Researcher: The target is an acyl-CoA N-acyltransferase from Pseudomonadota, possibly one domain of it: MQRNTQPSFNTNHLTLRPRRLSDLEECLRMDRDPEVTRFVQGPWHKPSAHRSFVVERIEQVYPSGLGYWTIRDRETEKFYGWVLLIPYHVLKPEVEIGWRLVRDAWGKGVATEAAKIILEHGLNTVGLPRIVADIDPQNIASARVAEKIGMKYVEDRILGGSKFLSFQSRSIVAV

The starting design is a 70-residue minibinder: MKEVKLNEEEIERARRFLKNGEFEALYEFYREVAASKGPEKFSTDGFFAQMKEYSDDEELIEKLIIYFRF

A model of the two together, with the target as the first chain:
């Protein structure tokens, strides 16, 4: 018996749908563009480890309402990337929001449109008290997206010897 | 409990991969070992938990976790 309450969303220009195995090859191809993964480490150049990792992430059962969503054009179904809302695991007891887009989707407001709906979903529907985005300081575009969806810079964090700008948003209804 | 039990030789190999920063090789090695020892079920959280048991270097463990963050 599978319990998956991860909803889909339609926005003005996008369809957001729970990521599934049929999305695998597009996700792998996106990650292998070095400009897309410029500010994130990962197994992008080791095909076997990369594939195994993405498959595991797609098949992982997240807490209700959390996970990865693919981002597709609402009219053409063209793959633009994904947005995530997942537990921060063993690092922090927090839930994080993040996004990754194919290069063709940059500069068109796609990340902002997708992440805004997911942030609102996390705070208002899932009822999370707080959501974080820890962003490489040189990743100006992602920091800008975090600001545009209403997150606020709170502090610098050092994780694994690397510095991140921590943006956070809190639910005012959680009180 | 889905804990994978590595023997001493396997632990030594995992420690070498970890110390050398060979995170992809470590990940694949652990997946292969997990598969050989039971029907289930590799998980990334389980992998991180076991690597944390094998190293006192907290920064290195954080690097591993960040490497497989997304």
């Amino acid at each position: 018996m599978q319990r998956n309450t991860q909803p889909s969303f339609n926005t003005n220009h996008l369809t957001l749908r729970p990521r599934r195995l049929s999305d695998l090859e597009e996700c792998l191809r996106m990650d292998r563009d070095p400009e897309v993964t410029r500010f994130v480490q990962g197994p992008w150049h080791k095909p076997s480890a990369h594939r195994s990792f993405v498959v595991e992430r797609i098949e992982q059962v997240y807490p209700s309402g959390l996970g990865y969503w693919t981002i597709r054009d609402r009219e053409t179904e063209k793959f633009y990337g994904w947005v995530l809302l997942i537990p921060y695991h063993v690092l922090k007891p927090e839930v994080e929001i993040g996004w990754r887009l194919v290069r063709d989707a940059w500069g068109k407001g796609v990340a902002t449109e997708a992440a805004k709906i997911i942030l609102e979903h996390g705070l208002n529907t899932v009822g999370l008290p707080r959501i974080v985005a820890d962003i490489d300081p040189q990743n100006i575009a992602s920091a800008r997206v975090a600001e545009k969806i209403g997150m606020k810079y709170v502090e610098d964090r050092i994780l694994g010897g690397s510095k991140f700008l921590s943006f956070q948003s809190r639910s005012i209804v959680a009180v | 409990m889905k804990e994978v039990k590595l023997n001493e030789e396997e632990i030594e190999r995992a420690r070498r991969f970890l110390k050398n920063g060979e995170f992809e090789a470590l990940y694949e090695f652990y997946r292969e070992v997990a598969a050989s020892k039971g029907p289930e079920k590799f998980s990334t959280d389980g992998f991180f938990a076991q690597m944390k048991e094998y190293s006192d270097d907290e920064e290195l463990i954080e690097k591993l976790i960040i490497y497989f963050r997304f």

Where does it sit?

Modeller: All structures and binding effects here are computed predictions, not measurements. The binder's second helix lies against target A49, S52 and F53, its third meets target E56 and V90, and its fourth touches the target loops around P43, V90 and G160. The binder's tail, R69 and F70, reaches the target strands carrying W82, L84 and E96.

Researcher: With the start as the running best, would one expect the binder change F68V to weaken binding?

Modeller: Yes, far weaker binding is expected. Binder F68, ending the fourth helix, rests against target P43 and F53, and its backbone hydrogen-bonds to R57. The valine variant cannot be placed reliably; perhaps valine is too short to span those two rings.

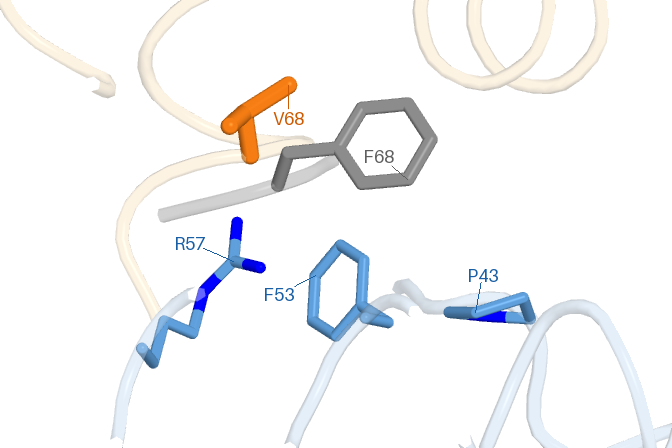
F68V beside target P43, F53 and R57, with the old side chain gray, the new one orange and target residues blue. In every panel, a dashed line is a polar contact in that particular model; the description keeps to bonds found in a majority of the models.

Researcher: Is R31H likely to hurt the interaction?

Modeller: No, it is predicted to stay about the same. Either side chain reaches target S52 from the second helix, so that contact seems not to need arginine.

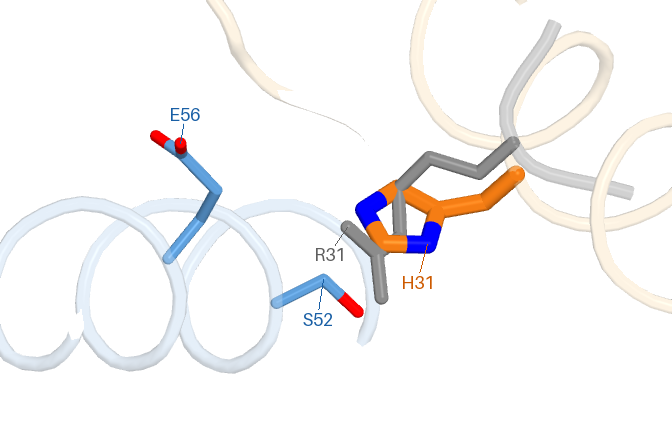
R31H with target S52 and E56.

Researcher: Is binding lower or higher after E59Y?

Modeller: Neither; modelled binding is essentially the same. The glutamate, in the fourth helix, lies against target G160 and G161, whereas tyrosine only grazes G160. Binder R31 gains a hydrogen bond to target S52, which may compensate, or the glycine contacts may matter little.

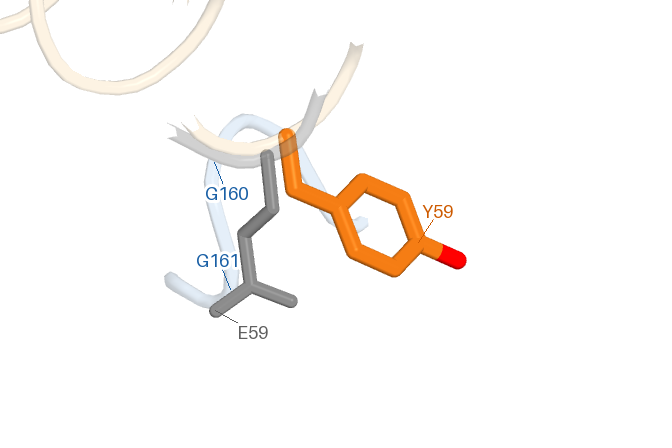
E59Y with target G160 and G161.

Researcher: Summarise the consequence of E24Q, F48Y and F70L together.

Modeller: Greatly reduced predicted binding. Binder Q24 loosens its contact with target P43, K46 and A49, and residue 48 shifts from target V90 to H89. Binder F70 was nestled among target V40, W82, L84 and E96, but leucine meets W44 and F53 instead. Vacating that pocket is plausibly costly, though this round isolates no change.

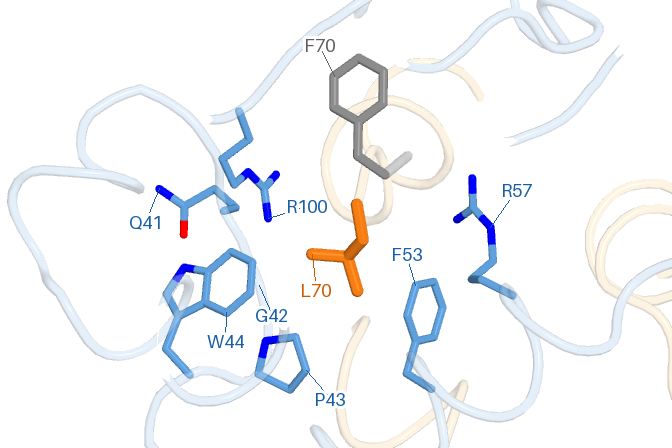
F70L with nearby target residues, including W44, F53 and R100.

Researcher: Would one anticipate R69Y binding less well than the running best?

Modeller: Yes, much weaker binding is anticipated. Binder R69 forms a salt bridge with target E96 and hydrogen-bonds to the backbone of D134. No dependable arrangement emerges with tyrosine, which suggests this acidic spot needs the positive charge or arginine's reach.

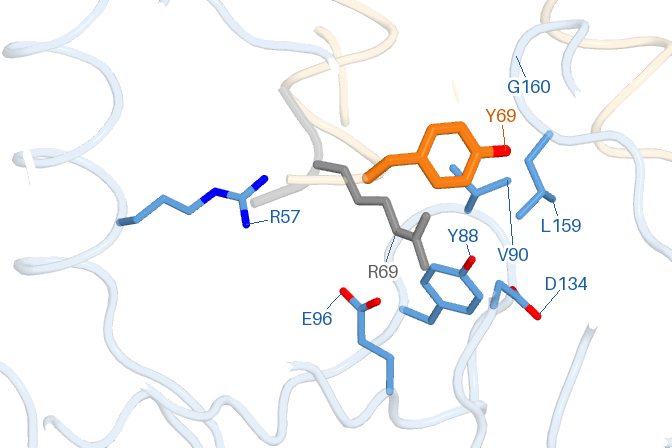
R69Y amid target residues including R57, E96 and D134.

Researcher: Is combining I65P, Y67L and F68W likely to hurt?

Modeller: Yes, the predicted loss is large, and the binder's placement becomes uncertain. Originally these fourth-helix residues cover target V90 and L91, Q41 through P43, and F53. Proline could distort the helix and tryptophan could crowd the site, but the effects cannot be separated.

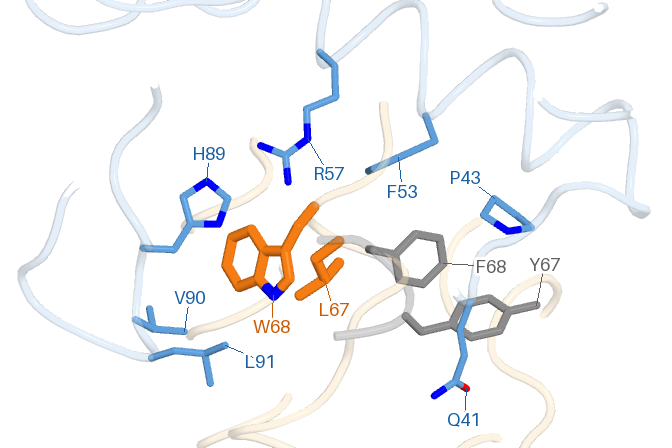
F68W and Y67L laid onto the earlier design's pose, near target Q41, P43, F53 and R57.

Researcher: Does E24Y lower or raise binding?

Modeller: It lowers predicted binding. Binder E24, in the second helix, touches target P43, K46 and A49. Tyrosine gives up A49 and hydrogen-bonds to the backbone of target G42, while binder Y67 loses its own bond there. The two tyrosines may compete for that loop.

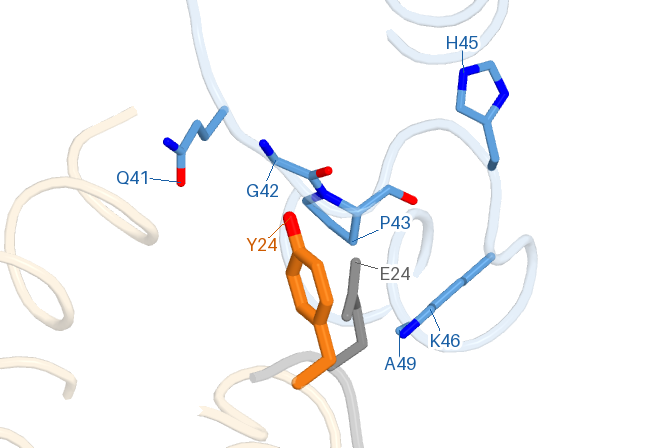
E24Y near target G42, P43, K46 and A49.

Researcher: Summarise the effect of T44K, Y67I and F70Y.

Modeller: Reduced binding is predicted. Binder K44 loses threonine's hydrogen bonds to target E56, and binder I67 retains only target Q41. Binder Y70 gains hydrogen bonds to target E96 and R57 but leaves W82. The losses apparently outweigh the gains, with each change's share unknown.

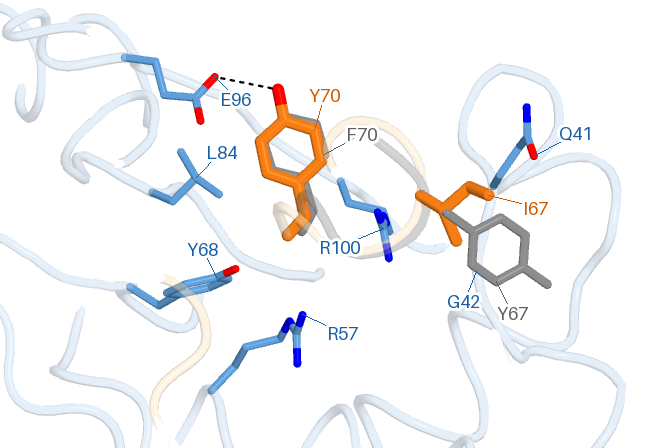
F70Y and Y67I with target residues including Q41, L84 and E96.

Researcher: Would one expect weaker binding from E28S, K63L and R69L?

Modeller: Yes, far weaker binding is expected, with no trustworthy pose. In the running best, binder E28 meets target A49, and binder K63 meets target G160. Removing R69 is the likeliest cause, since replacing it alone was so damaging, but the others may contribute.

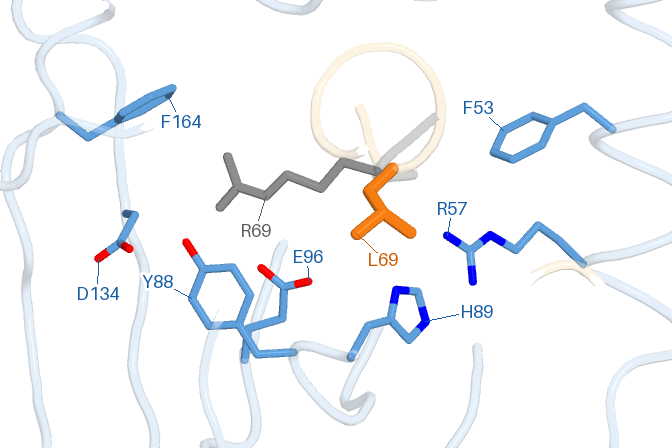
R69L laid onto the earlier design's pose, near target R57, E96 and D134.

Researcher: Is E28N likely to harm the interaction?

Modeller: No, the prediction is about level. Asparagine still leans on target A49 but drops the hydrogen bond to its backbone, so that bond looks dispensable.

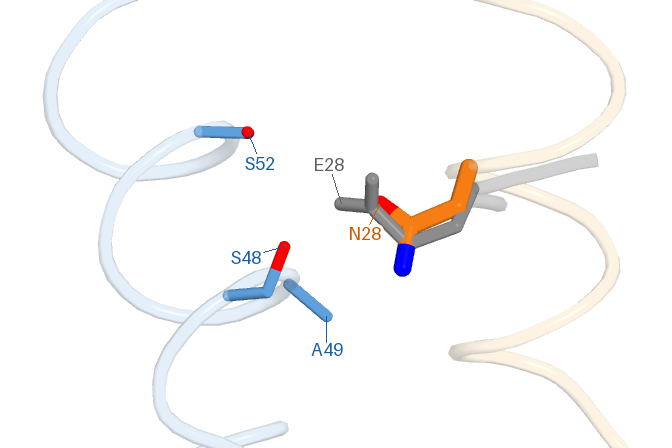
E28N with target S48, A49 and S52.

Researcher: Is binding lower or higher after R31K, E59D and I65L?

Modeller: Much lower, by prediction. The original residues touch target S52, G160 and G161, and V90 and L91, respectively. Each change is conservative, yet the variant has no reliable placement, and the contacts don't explain why.

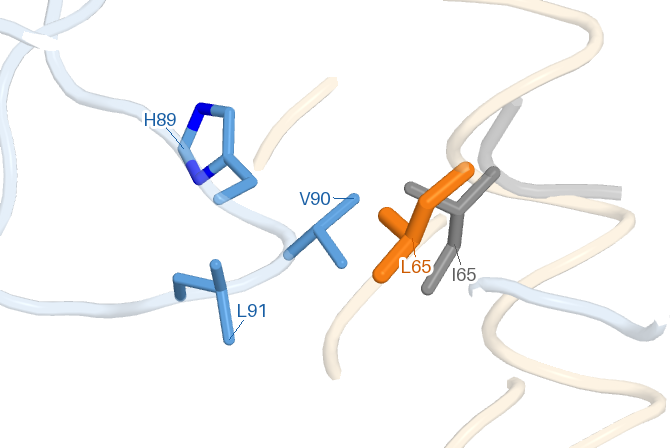
I65L with target H89, V90 and L91.

Researcher: Summarise what F68L does.

Modeller: Predicted binding falls sharply. Leucine keeps target F53 and the backbone bond to R57 but misses P43. Its neighbours suffer too: binder Y67 loses target P43 and its bond to G42, and binder R69 loses its bond to target R57. Taken with valine, this suggests the phenyl ring seats the whole end of the helix.

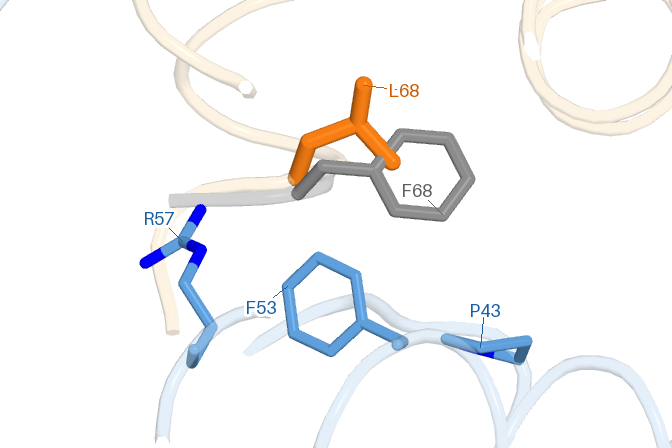
F68L with target P43, F53 and R57.

Researcher: Would one anticipate weaker binding with Y27Q?

Modeller: Yes, weaker binding is anticipated. Binder Y27, in the second helix, lies against target F53, while glutamine merely brushes F53 and E56. A flexible polar side chain probably covers that aromatic surface less well.

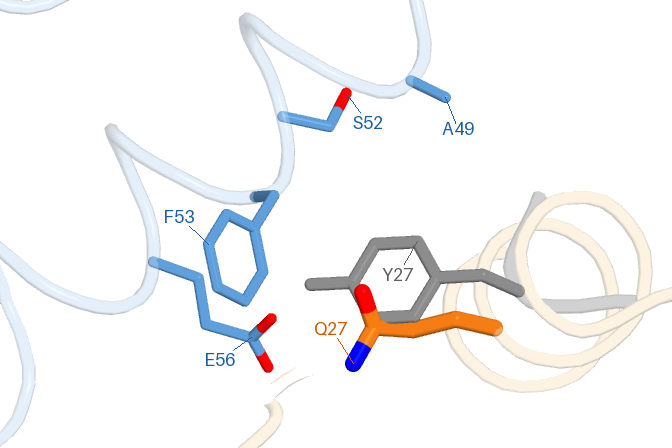
Y27Q with target A49, S52, F53 and E56.

Researcher: Are E59Q, E62D and F70W together likely to hurt?

Modeller: Yes, a large loss is predicted. Binder Q59 keeps target G160, but the shorter D62 loses its hydrogen bond to that glycine. Binder W70 abandons target W82, L84, E96 and the backbone bond to target Y68, lying against V40, W44, F53 and R100. Tryptophan may be too bulky for the pocket, though it is not tested alone.

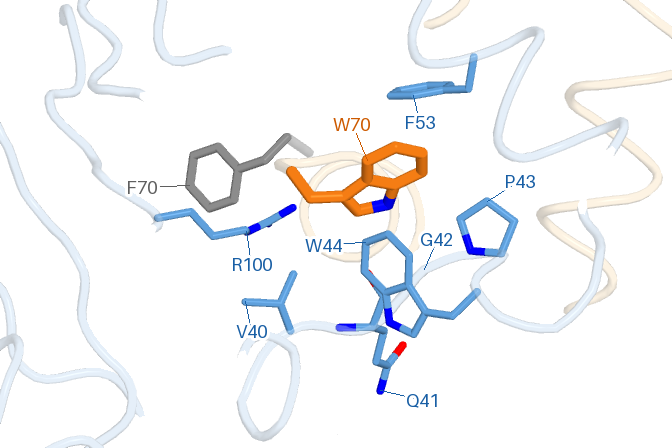
F70W with target residues including V40, W44, F53 and R100.

Researcher: Is binding lower or higher after T44A?

Modeller: Computed binding is lower. Binder T44, in the third helix, hydrogen-bonds to target E56 through both backbone and side chain. Alanine keeps only the backbone bond, so the hydroxyl appears to matter.

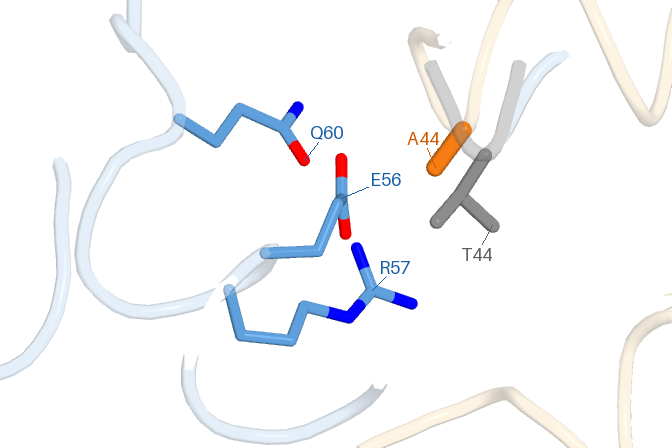
T44A with target E56, R57 and Q60.

Researcher: Summarise the consequence of F70H.

Modeller: Enhanced binding is predicted, and this variant replaces the start as the running best. Histidine gives up target V40 but keeps W82, L84 and the backbone bond to target Y68, and adds a hydrogen bond to E96. A compact polar ring probably suits this partly acidic pocket. Tyrosine also bonded to E96, but lost W82 and came with other changes.

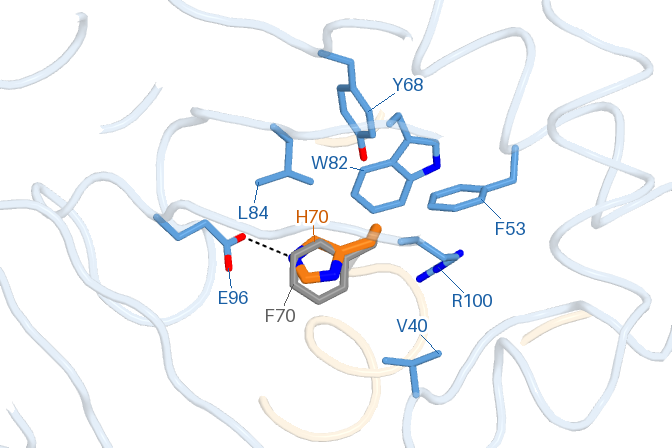
F70H with target residues including Y68, W82, L84 and E96.

Researcher: On top of F70H, would one expect E24D, E28L and Y67H to weaken binding?

Modeller: No, better binding is expected, and all three are carried forward. Binder D24 keeps target P43, K46 and A49. Binder L28 trades the hydrogen bond to target A49 for contact with both S48 and A49. Binder H67 touches only target G42, without tyrosine's hydrogen bond. Leucine may cover the target helix better, but the contacts don't clearly explain the gain, and no single change can be credited.

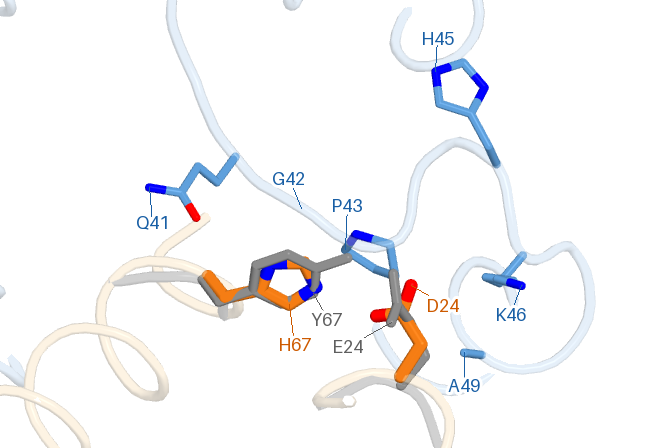
E24D and Y67H near target G42, P43, K46 and A49.

Researcher: Which design is best overall?

Modeller: The best predicted binder carries E24D, E28L, Y67H and F70H: MKEVKLNEEEIERARRFLKNGEFDALYLFYREVAASKGPEKFSTDGFFAQMKEYSDDEELIEKLIIHFRH

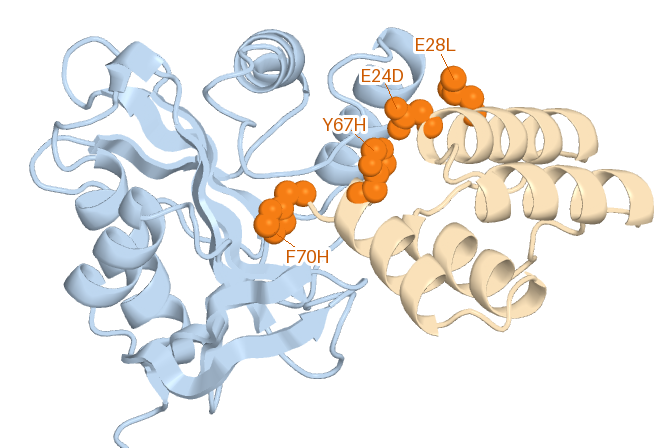
The final complex, with the target pale blue, the binder pale orange and side chains that differ from the start as orange spheres.

Researcher: What does this target want from a binder?

Modeller: The predictions favor an interface anchored by the binder's last three residues: phenylalanine at 68 across target P43 and F53, arginine at 69 pairing with target E96, and histidine at 70 bonding to that glutamate beside target W82 and L84. Support comes from an aromatic ring at binder 27 against target F53 and a hydroxyl at binder 44 for target E56.

Binder positions 28, 31 and 59 each tolerate the single change tried, and D24, L28 and H67 are favored as a set. The predictions argue against smaller aliphatic residues at 68, replacing R69, and tyrosine at 24. Less certainly, because they appear only in combinations, they also discourage proline at 65 and leucine or tryptophan at 70.